# Fitting a nanobody to a Methanofollis response regulator receiver protein

The chemical problem at this site is that greasy and polar groups sit side by side. The target, a response regulator receiver protein from Methanofollis, offers a tyrosine, a proline and several aliphatic side chains, interspersed with glutamates and exposed backbone. A binder has to cover the hydrocarbon without stranding polar groups that give up water.

Target sequence: MGHNVLVVDDDRVTLEMMDLILHRIGYEPLIPQSIPEALEIARKRRPDLILLDVQMAPVDGWGFLDALLEGRAGADIPVMLFTARHLLPEEYARYGRRVVGVLEKPISPLELKEALDGYFSEGSG

Starting nanobody (VHH): QVQLVESGGGLVQAGGSLRLSCAASGSTRYISISGWYRQAPGKQRELVAAINKGGEIAYADSVKGRFTLSRDNAKNTVYLQMNSLKPEDTAVYYCNVLAYGPYWGQGTQVTVSS

Predicted structure:
Amino acid sequence: MGHNVLVVDDDRVTLEMMDLILHRIGYEPLIPQSIPEALEIARKRRPDLILLDVQMAPVDGWGFLDALLEGRAGADIPVMLFTARHLLPEEYARYGRRVVGVLEKPISPLELKEALDGYFSEGSG
Amino acid sequence: QVQLVESGGGLVQAGGSLRLSCAASGSTRYISISGWYRQAPGKQRELVAAINKGGEIAYADSVKGRFTLSRDNAKNTVYLQMNSLKPEDTAVYYCNVLAYGPYWGQGTQVTVSS
């Protein structure tokens, strides 16, 4: 029985791959069909973690995070960034206390498992 | 996991300088961004400076021009050179990295006397 992990990414190939990988490594992925649906799932299903891509369009990951933080039901859900580019220091200054970690793409299934197992074991005592 | 060892804090007169060090060990290749926070008594912890993998740096407005962040990748160590120190800089300074999660040092006290 694994934690629920919402994946927010605008690339359907990435979403399909993450669905398979997260299941394989022992987690329960929540895969939205759109960014508005991702917000709805976050608020309604209350996942244990959101994996959030920064590089999305037309609303980037920061726009999604801003929307989540403005929503009363979703503001306390942990967000881990999952992104292909370096986090800018200005982004860290603005959002760093709201996110629980950063995973930079590409990442192997083993590395993803190590990261998520580490996160949940430290937080779940 | 990542372990952080901080050093360099202490007592200094206003106008003086200190250099803080934060040595990281463990799974350091996954560190995405490193930085320093500080927390004065009765205040919230605030970001002082941060550096990402690409070497881009940002500073809090209150320390721009006085503090310099640098990194030695071979030693997995980040340095904060603090010049022109003011009593308002008195705080516990914490090293922080973001990797698979946030990792924090134990904190080092900086006290600036008037």

Numbering runs sequentially along each chain, without an antibody numbering scheme. All structures and binding outcomes here are computed, and none has been checked by experiment.

At the start, binder I33, Y37, L47, A50 and L98 gather around target Y92, and binder N96 hydrogen-bonds to it. CDR2 lies over the target's H86–P89 stretch, while binder A99 pairs backbone to backbone with target V102. Each round mutates the incumbent, meaning the best design so far.

## Round 1: Y100→M

The predicted binding outcome for Y100→M, compared with the incumbent, is a wash. This CDR3 tyrosine rests against target A115, and methionine keeps that contact while reaching target L103. A flexible nonpolar chain seems an adequate substitute, but the tyrosine stays.

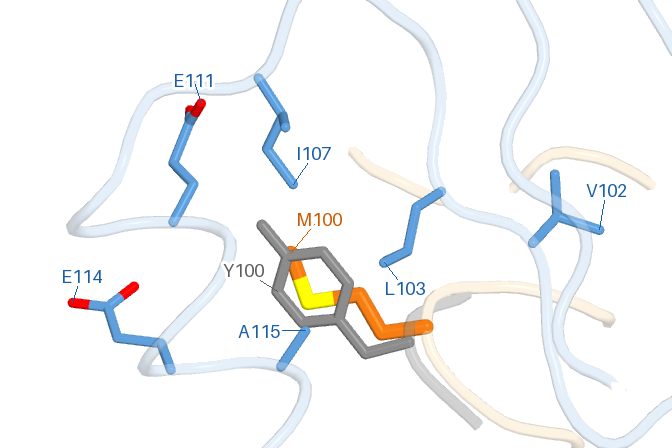
Y100→M near target L103, I107 and A115, with the old side chain in gray, the new one in orange and target residues in blue. Dashes in these pictures mark polar contacts in a single prediction; the text counts only contacts that most of the models share.

## Round 2: N52→P and Y103→R

Carrying N52→P and Y103→R, the binder is predicted to bind far worse than the incumbent. No reliable pose emerges. N52 in CDR2 hydrogen-bonds to the backbone of target L87, which proline's side chain cannot do, while Y103 in CDR3 only grazes target E122. The lost bond is a plausible cause, though the mutations are not tested separately.

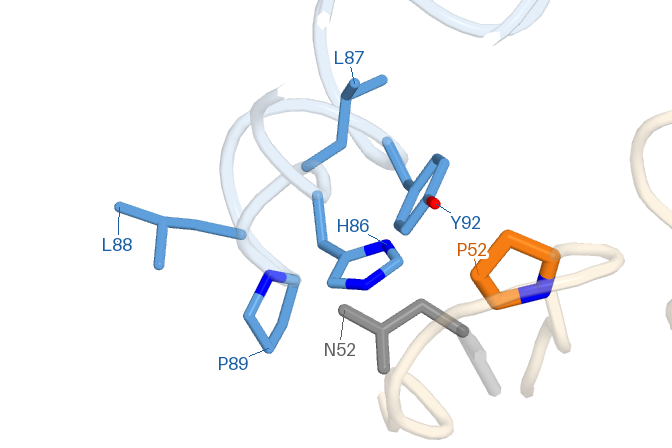
N52→P beside target H86, L87 and P89.

## Round 3: N96→D and L98→Y

The predicted change in binding for N96→D with L98→Y is a large decrease, with no dependable pose. Both CDR3 residues normally engage target Y92, and L98 also touches target G101 and V102. A buried charge or an oversized ring could each spoil this region.

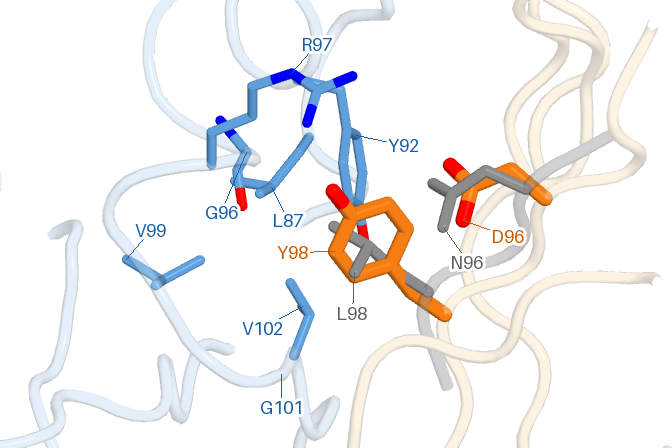
N96→D and L98→Y around target Y92, G101 and V102.

## Round 4: Y30→G

For Y30→G, predicted binding comes out level with the incumbent. This CDR1 tyrosine only brushes target E111 and E114, and glycine makes no lasting contact. The ring appears to contribute little in this design, but removing it earns nothing, so it stays.

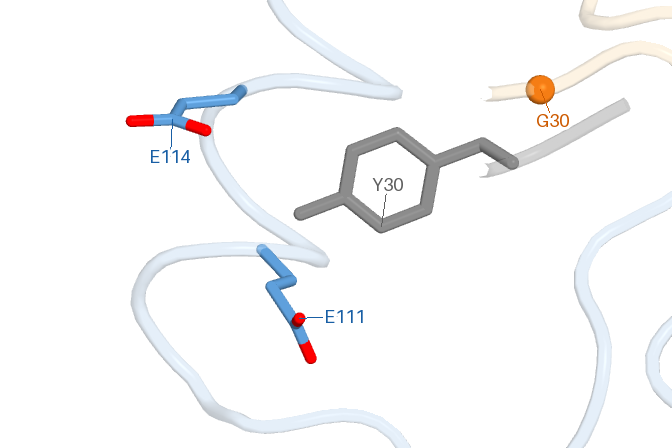
Y30→G near target E111 and E114.

## Round 5: L98→F and G101→D

With L98→F and G101→D, the binder is severely impaired in predicted binding. It has no convincing pose. Phenylalanine may crowd the space between target Y92 and V102. Alternatively, replacing binder G101, which skims target V100 and G101, may cost CDR3 useful flexibility or put a charge somewhere unwelcome.

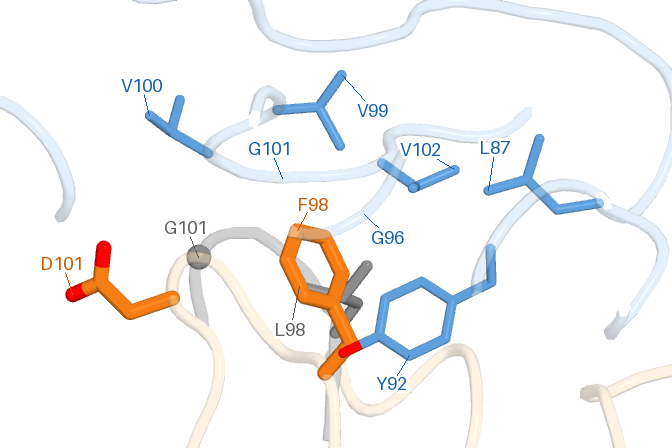
L98→F and G101→D beside target Y92, V100, G101 and V102.

## Round 6: I33→M

I33→M brings a decrease in predicted binding. In CDR1, isoleucine sits against target P89 and Y92; methionine keeps Y92 but trades P89 for L87. The bond from binder S32 to target E104 also disappears, as does binder P102's contact with target V100. The unbranched chain may seat the binder slightly differently.

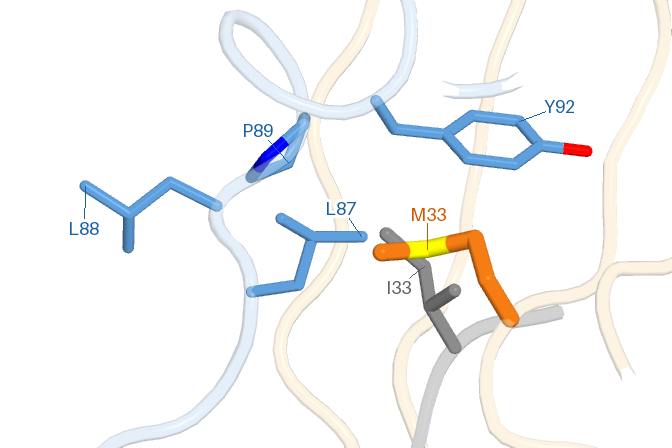
I33→M among target L87, P89 and Y92.

## Round 7: I33→M and E56→K

Against the incumbent, the predicted outcome for I33→M with E56→K is a draw. M33 now touches target L87, P89 and Y92. In CDR2, K56 keeps the glutamate's contact with target P89 and adds a salt bridge to target E90. Since I33→M alone is a loss, the charge reversal seems to compensate. Neither mutation is kept from this round.

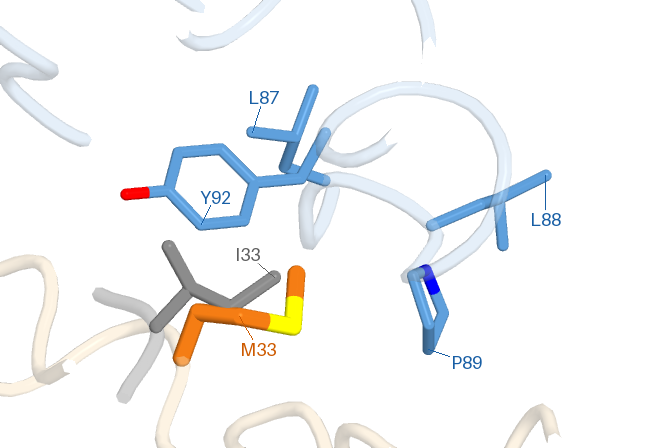
I33→M, from the double mutant, near target L87, P89 and Y92.

## Round 8: E56→K and Y100→F

Carrying E56→K and Y100→F, the binder improves in predicted binding and becomes the new incumbent. K56 again bridges to target E90, replacing a like charge with an opposite one. F100 contacts target L103 and I107 as well as A115, suggesting that the ring settles into this nonpolar patch better without its hydroxyl. How the credit divides is unknown.

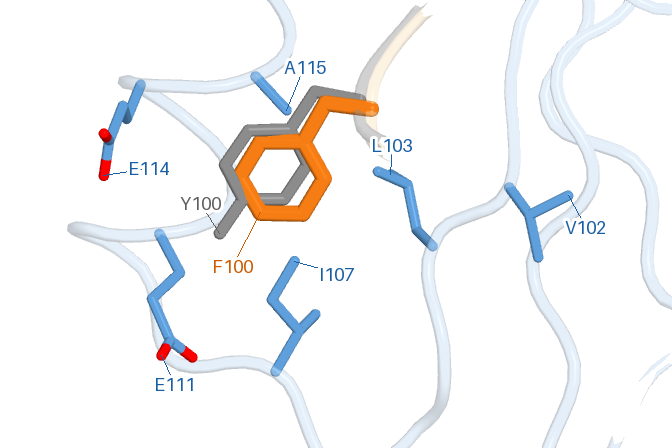
Y100→F beside target L103, I107 and A115.

## Round 9: I33→R

The predicted effect of I33→R on binding is a steep decrease. No trustworthy pose remains. Isoleucine's neighbours are target P89 and Y92, and a charged group here would probably shed water without finding a countercharge.

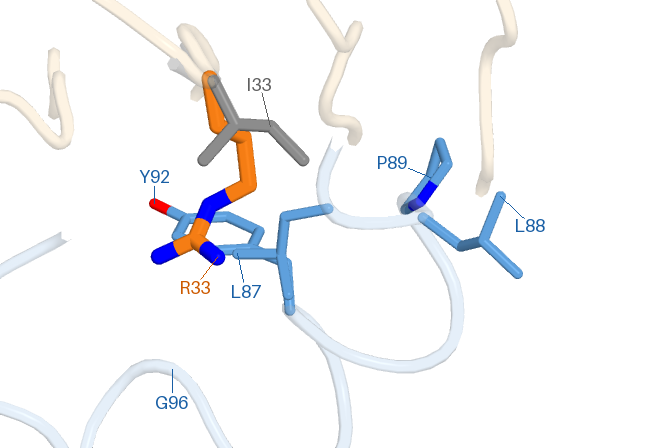
I33→R laid onto the earlier design's pose, near target L87, P89 and Y92.

## Round 10: F100→M

Measured against the incumbent's prediction, the binding outcome for F100→M is a loss. Methionine holds target A115 but gives up L103 and I107. It matched tyrosine in round 1, yet falls short of phenylalanine, whose rigid, wholly nonpolar ring likely covers the patch better.

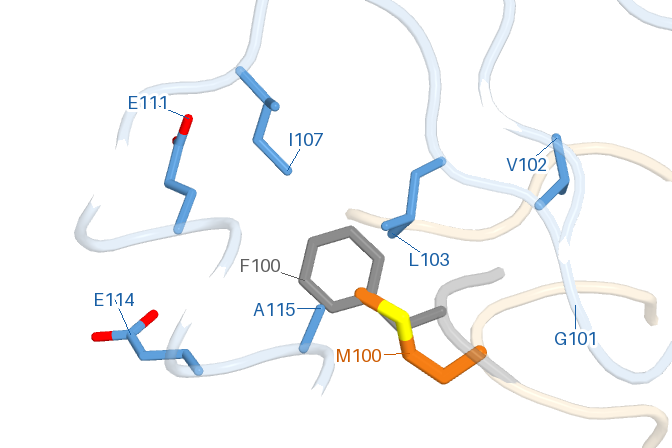
F100→M near target L103, I107 and A115.

## Round 11: Y30→N

With Y30→N, the binder is predicted to bind less well. In the current incumbent, Y30 leans on target E111 and hydrogen-bonds to it, whereas the shorter asparagine finds no steady partner. Glycine was tolerated when the tyrosine was hardly engaged, so this position's value seems to depend on the surrounding design.

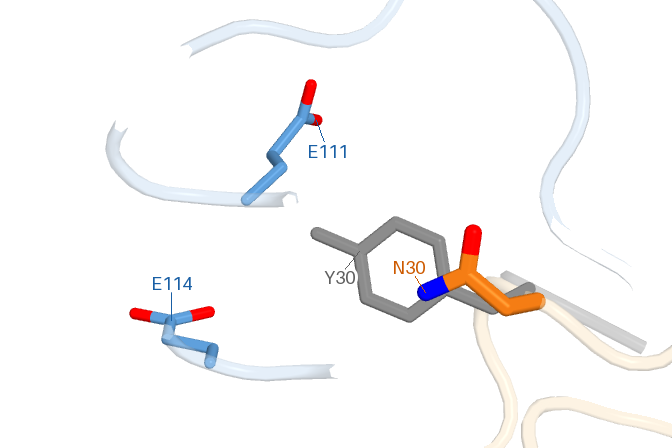
Y30→N near target E111 and E114.

## Round 12: K56→R

K56→R makes essentially no change to predicted binding. Arginine preserves the contact with target P89 and the salt bridge to E90, and also reaches L88. Either long, positive side chain appears to serve, and lysine stays.

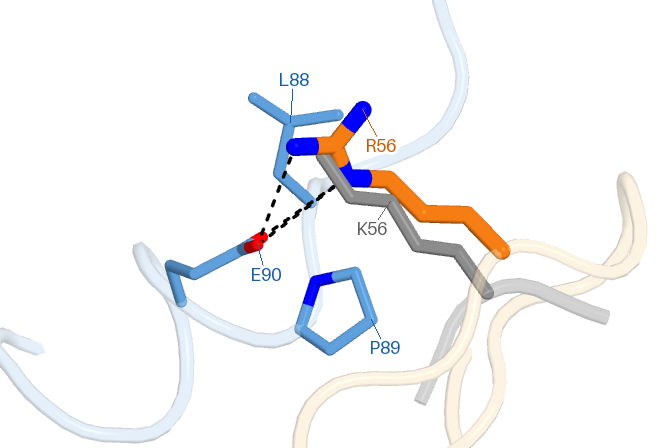
K56→R beside target L88, P89 and E90.

## Round 13: S32→F

The predicted outcome for S32→F is a heavy loss relative to the incumbent. The model cannot place the binder with confidence. This CDR1 serine nestles against target V102 and hydrogen-bonds to E104. Phenylalanine cannot make that bond and is probably too large for the space.

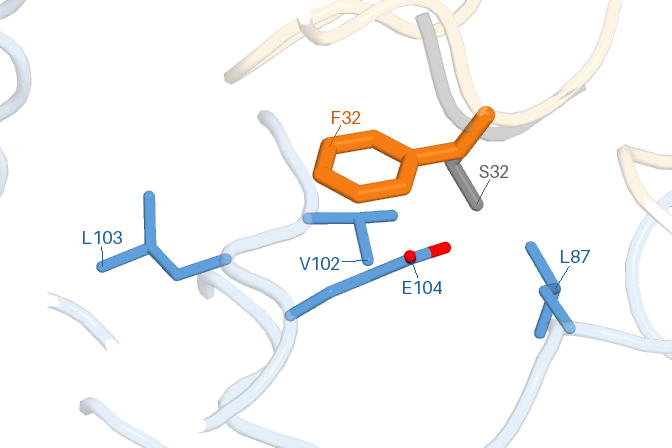
S32→F laid onto the earlier design's pose, near target V102 and E104.

## Round 14: I33→H and I57→L

Carrying I33→H and I57→L, the binder is greatly impaired in predicted binding, with no settled pose. Histidine brings a polar ring to target P89 and Y92, while I57 in CDR2 only skirts P89. Histidine is the likelier culprit, but the pairing leaves that open.

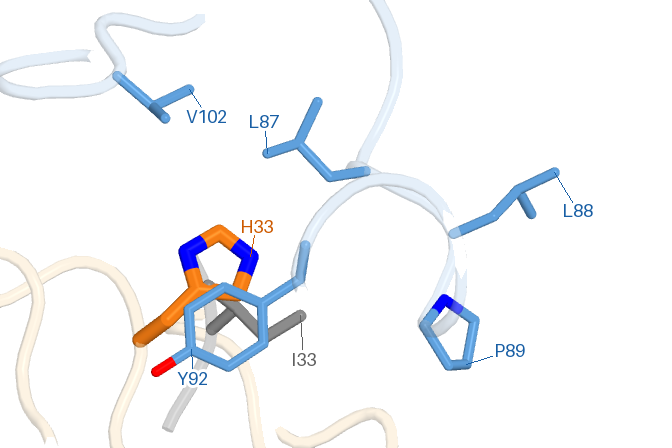
I33→H among target L87, P89 and Y92.

## Round 15: P102→L

For P102→L, the predicted change in binding is an increase, and this becomes the incumbent. The CDR3 proline simply rests on target V100, whereas leucine forms a backbone-to-backbone hydrogen bond with it. Proline has no backbone NH to donate, so the benefit probably comes from the main chain more than from leucine's side chain.

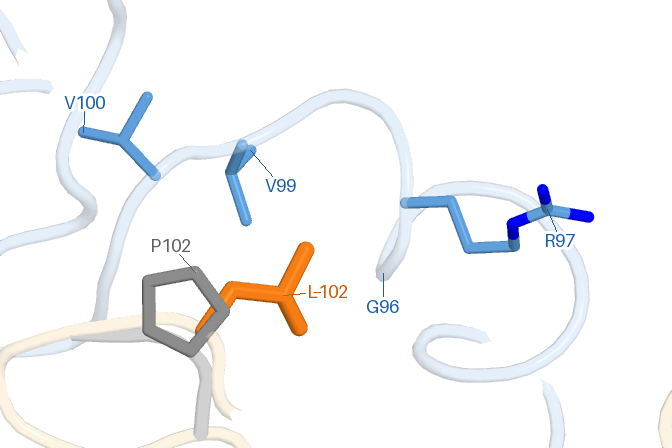
P102→L beside target V99 and V100.

## Round 16: L102→N

The predicted binding outcome for L102→N is a gain over the incumbent, which it replaces. Asparagine keeps the backbone bond to target V100, lies against that residue, and adds hydrogen bonds to the backbone of target G96 and V99. Its amide seems to satisfy exposed polar groups that leucine's side chain cannot.

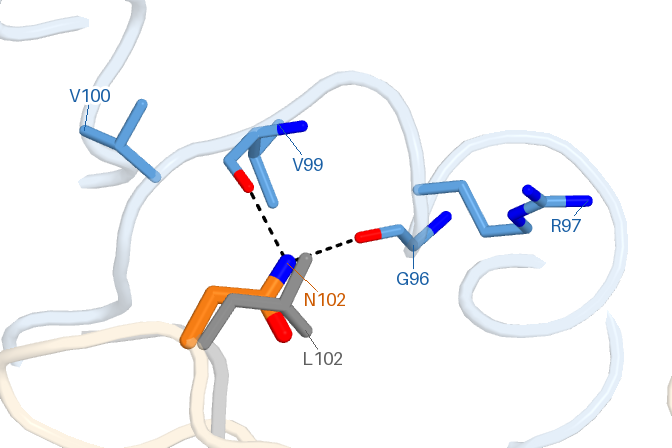
L102→N near target G96, V99 and V100.

## Round 17: I33→W

With I33→W, the binder is about unchanged in predicted binding. Isoleucine by now contacts only target Y92. Tryptophan spreads across L87, L88, P89 and Y92 and hydrogen-bonds to the L87 backbone, so there is room for bulk. However, binder K56 loses its bridge to target E90 and binder F100 leaves target I107, which may cancel the benefit. Isoleucine stays.

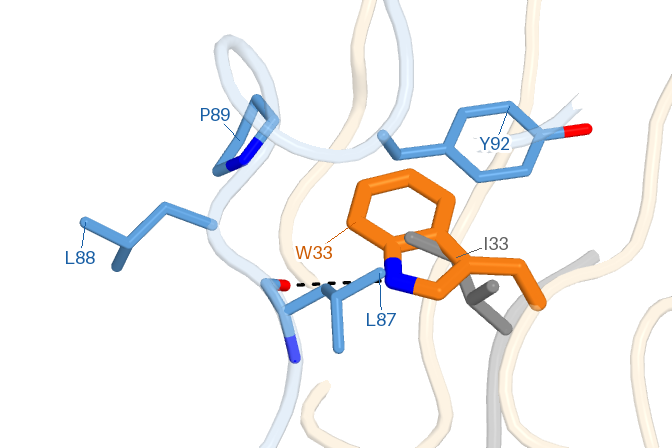
I33→W among target L87, L88, P89 and Y92.

## Round 18: L98→N

L98→N produces a large decrease in predicted binding. Leucine lies against target Y92, V99 and V102. Asparagine hydrogen-bonds to Y92 and the V102 backbone but gives up the nonpolar contacts with both valines. The bonds from binder S32 to target E104 and from binder R45 to target R97 also vanish. The new polar contacts apparently cannot replace a well-fitted hydrophobic side chain.

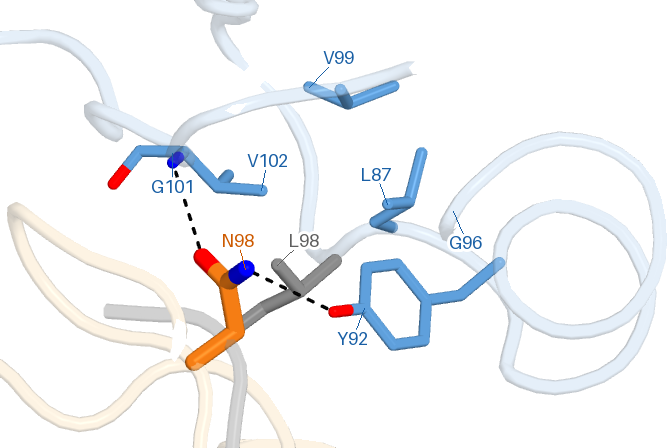
L98→N between target Y92, V99 and V102.

## The resulting design

The overall best comes from round 16 and differs from the start by E56→K, Y100→F and P102→N. Its modelled interface is confident, and it is predicted to bind far better than the starting nanobody.

Final sequence: QVQLVESGGGLVQAGGSLRLSCAASGSTRYISISGWYRQAPGKQRELVAAINKGGKIAYADSVKGRFTLSRDNAKNTVYLQMNSLKPEDTAVYYCNVLAFGNYWGQGTQVTVSS

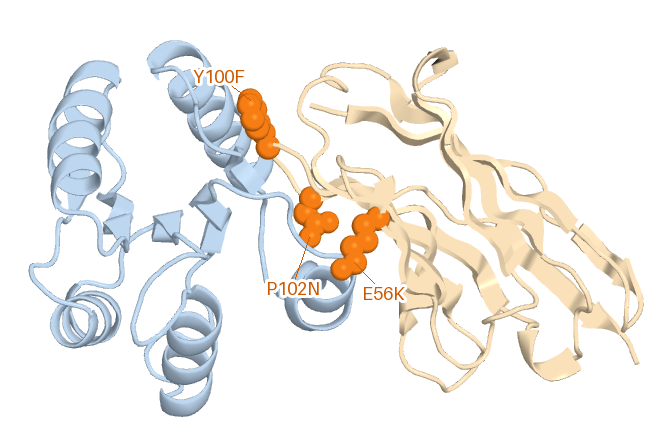
The whole final complex, with the target in pale blue, the binder in pale orange and the side chains that differ from the start as orange spheres.

## What this target wants

The predictions favor a largely nonpolar enclosure for target Y92, built from binder I33, Y37, L47, A50 and L98, with N96 supplying a hydrogen bond. Leucine is the preferred residue at binder position 98. Position 33 does best with isoleucine or tryptophan, and binder F100 suits the patch formed by target L103, I107 and A115.

Around that core, they favor polar groups with specific partners. Binder position 102 wants a free backbone NH and an asparagine amide for target G96, V99 and V100, alongside the pairing of binder A99 with target V102. Lysine or arginine at binder 56 complements target E90. Binder S32, Y30 and N52 are worth retaining for their bonds to target E104, E111 and the L87 backbone, respectively.

The predictions argue against a bulky ring at binder 32, arginine at 33, asparagine at 98 and proline at 102. Aromatics at 98, aspartate at 96 or 101, proline at 52 and histidine at 33 are suspect too, though each appears only alongside another mutation.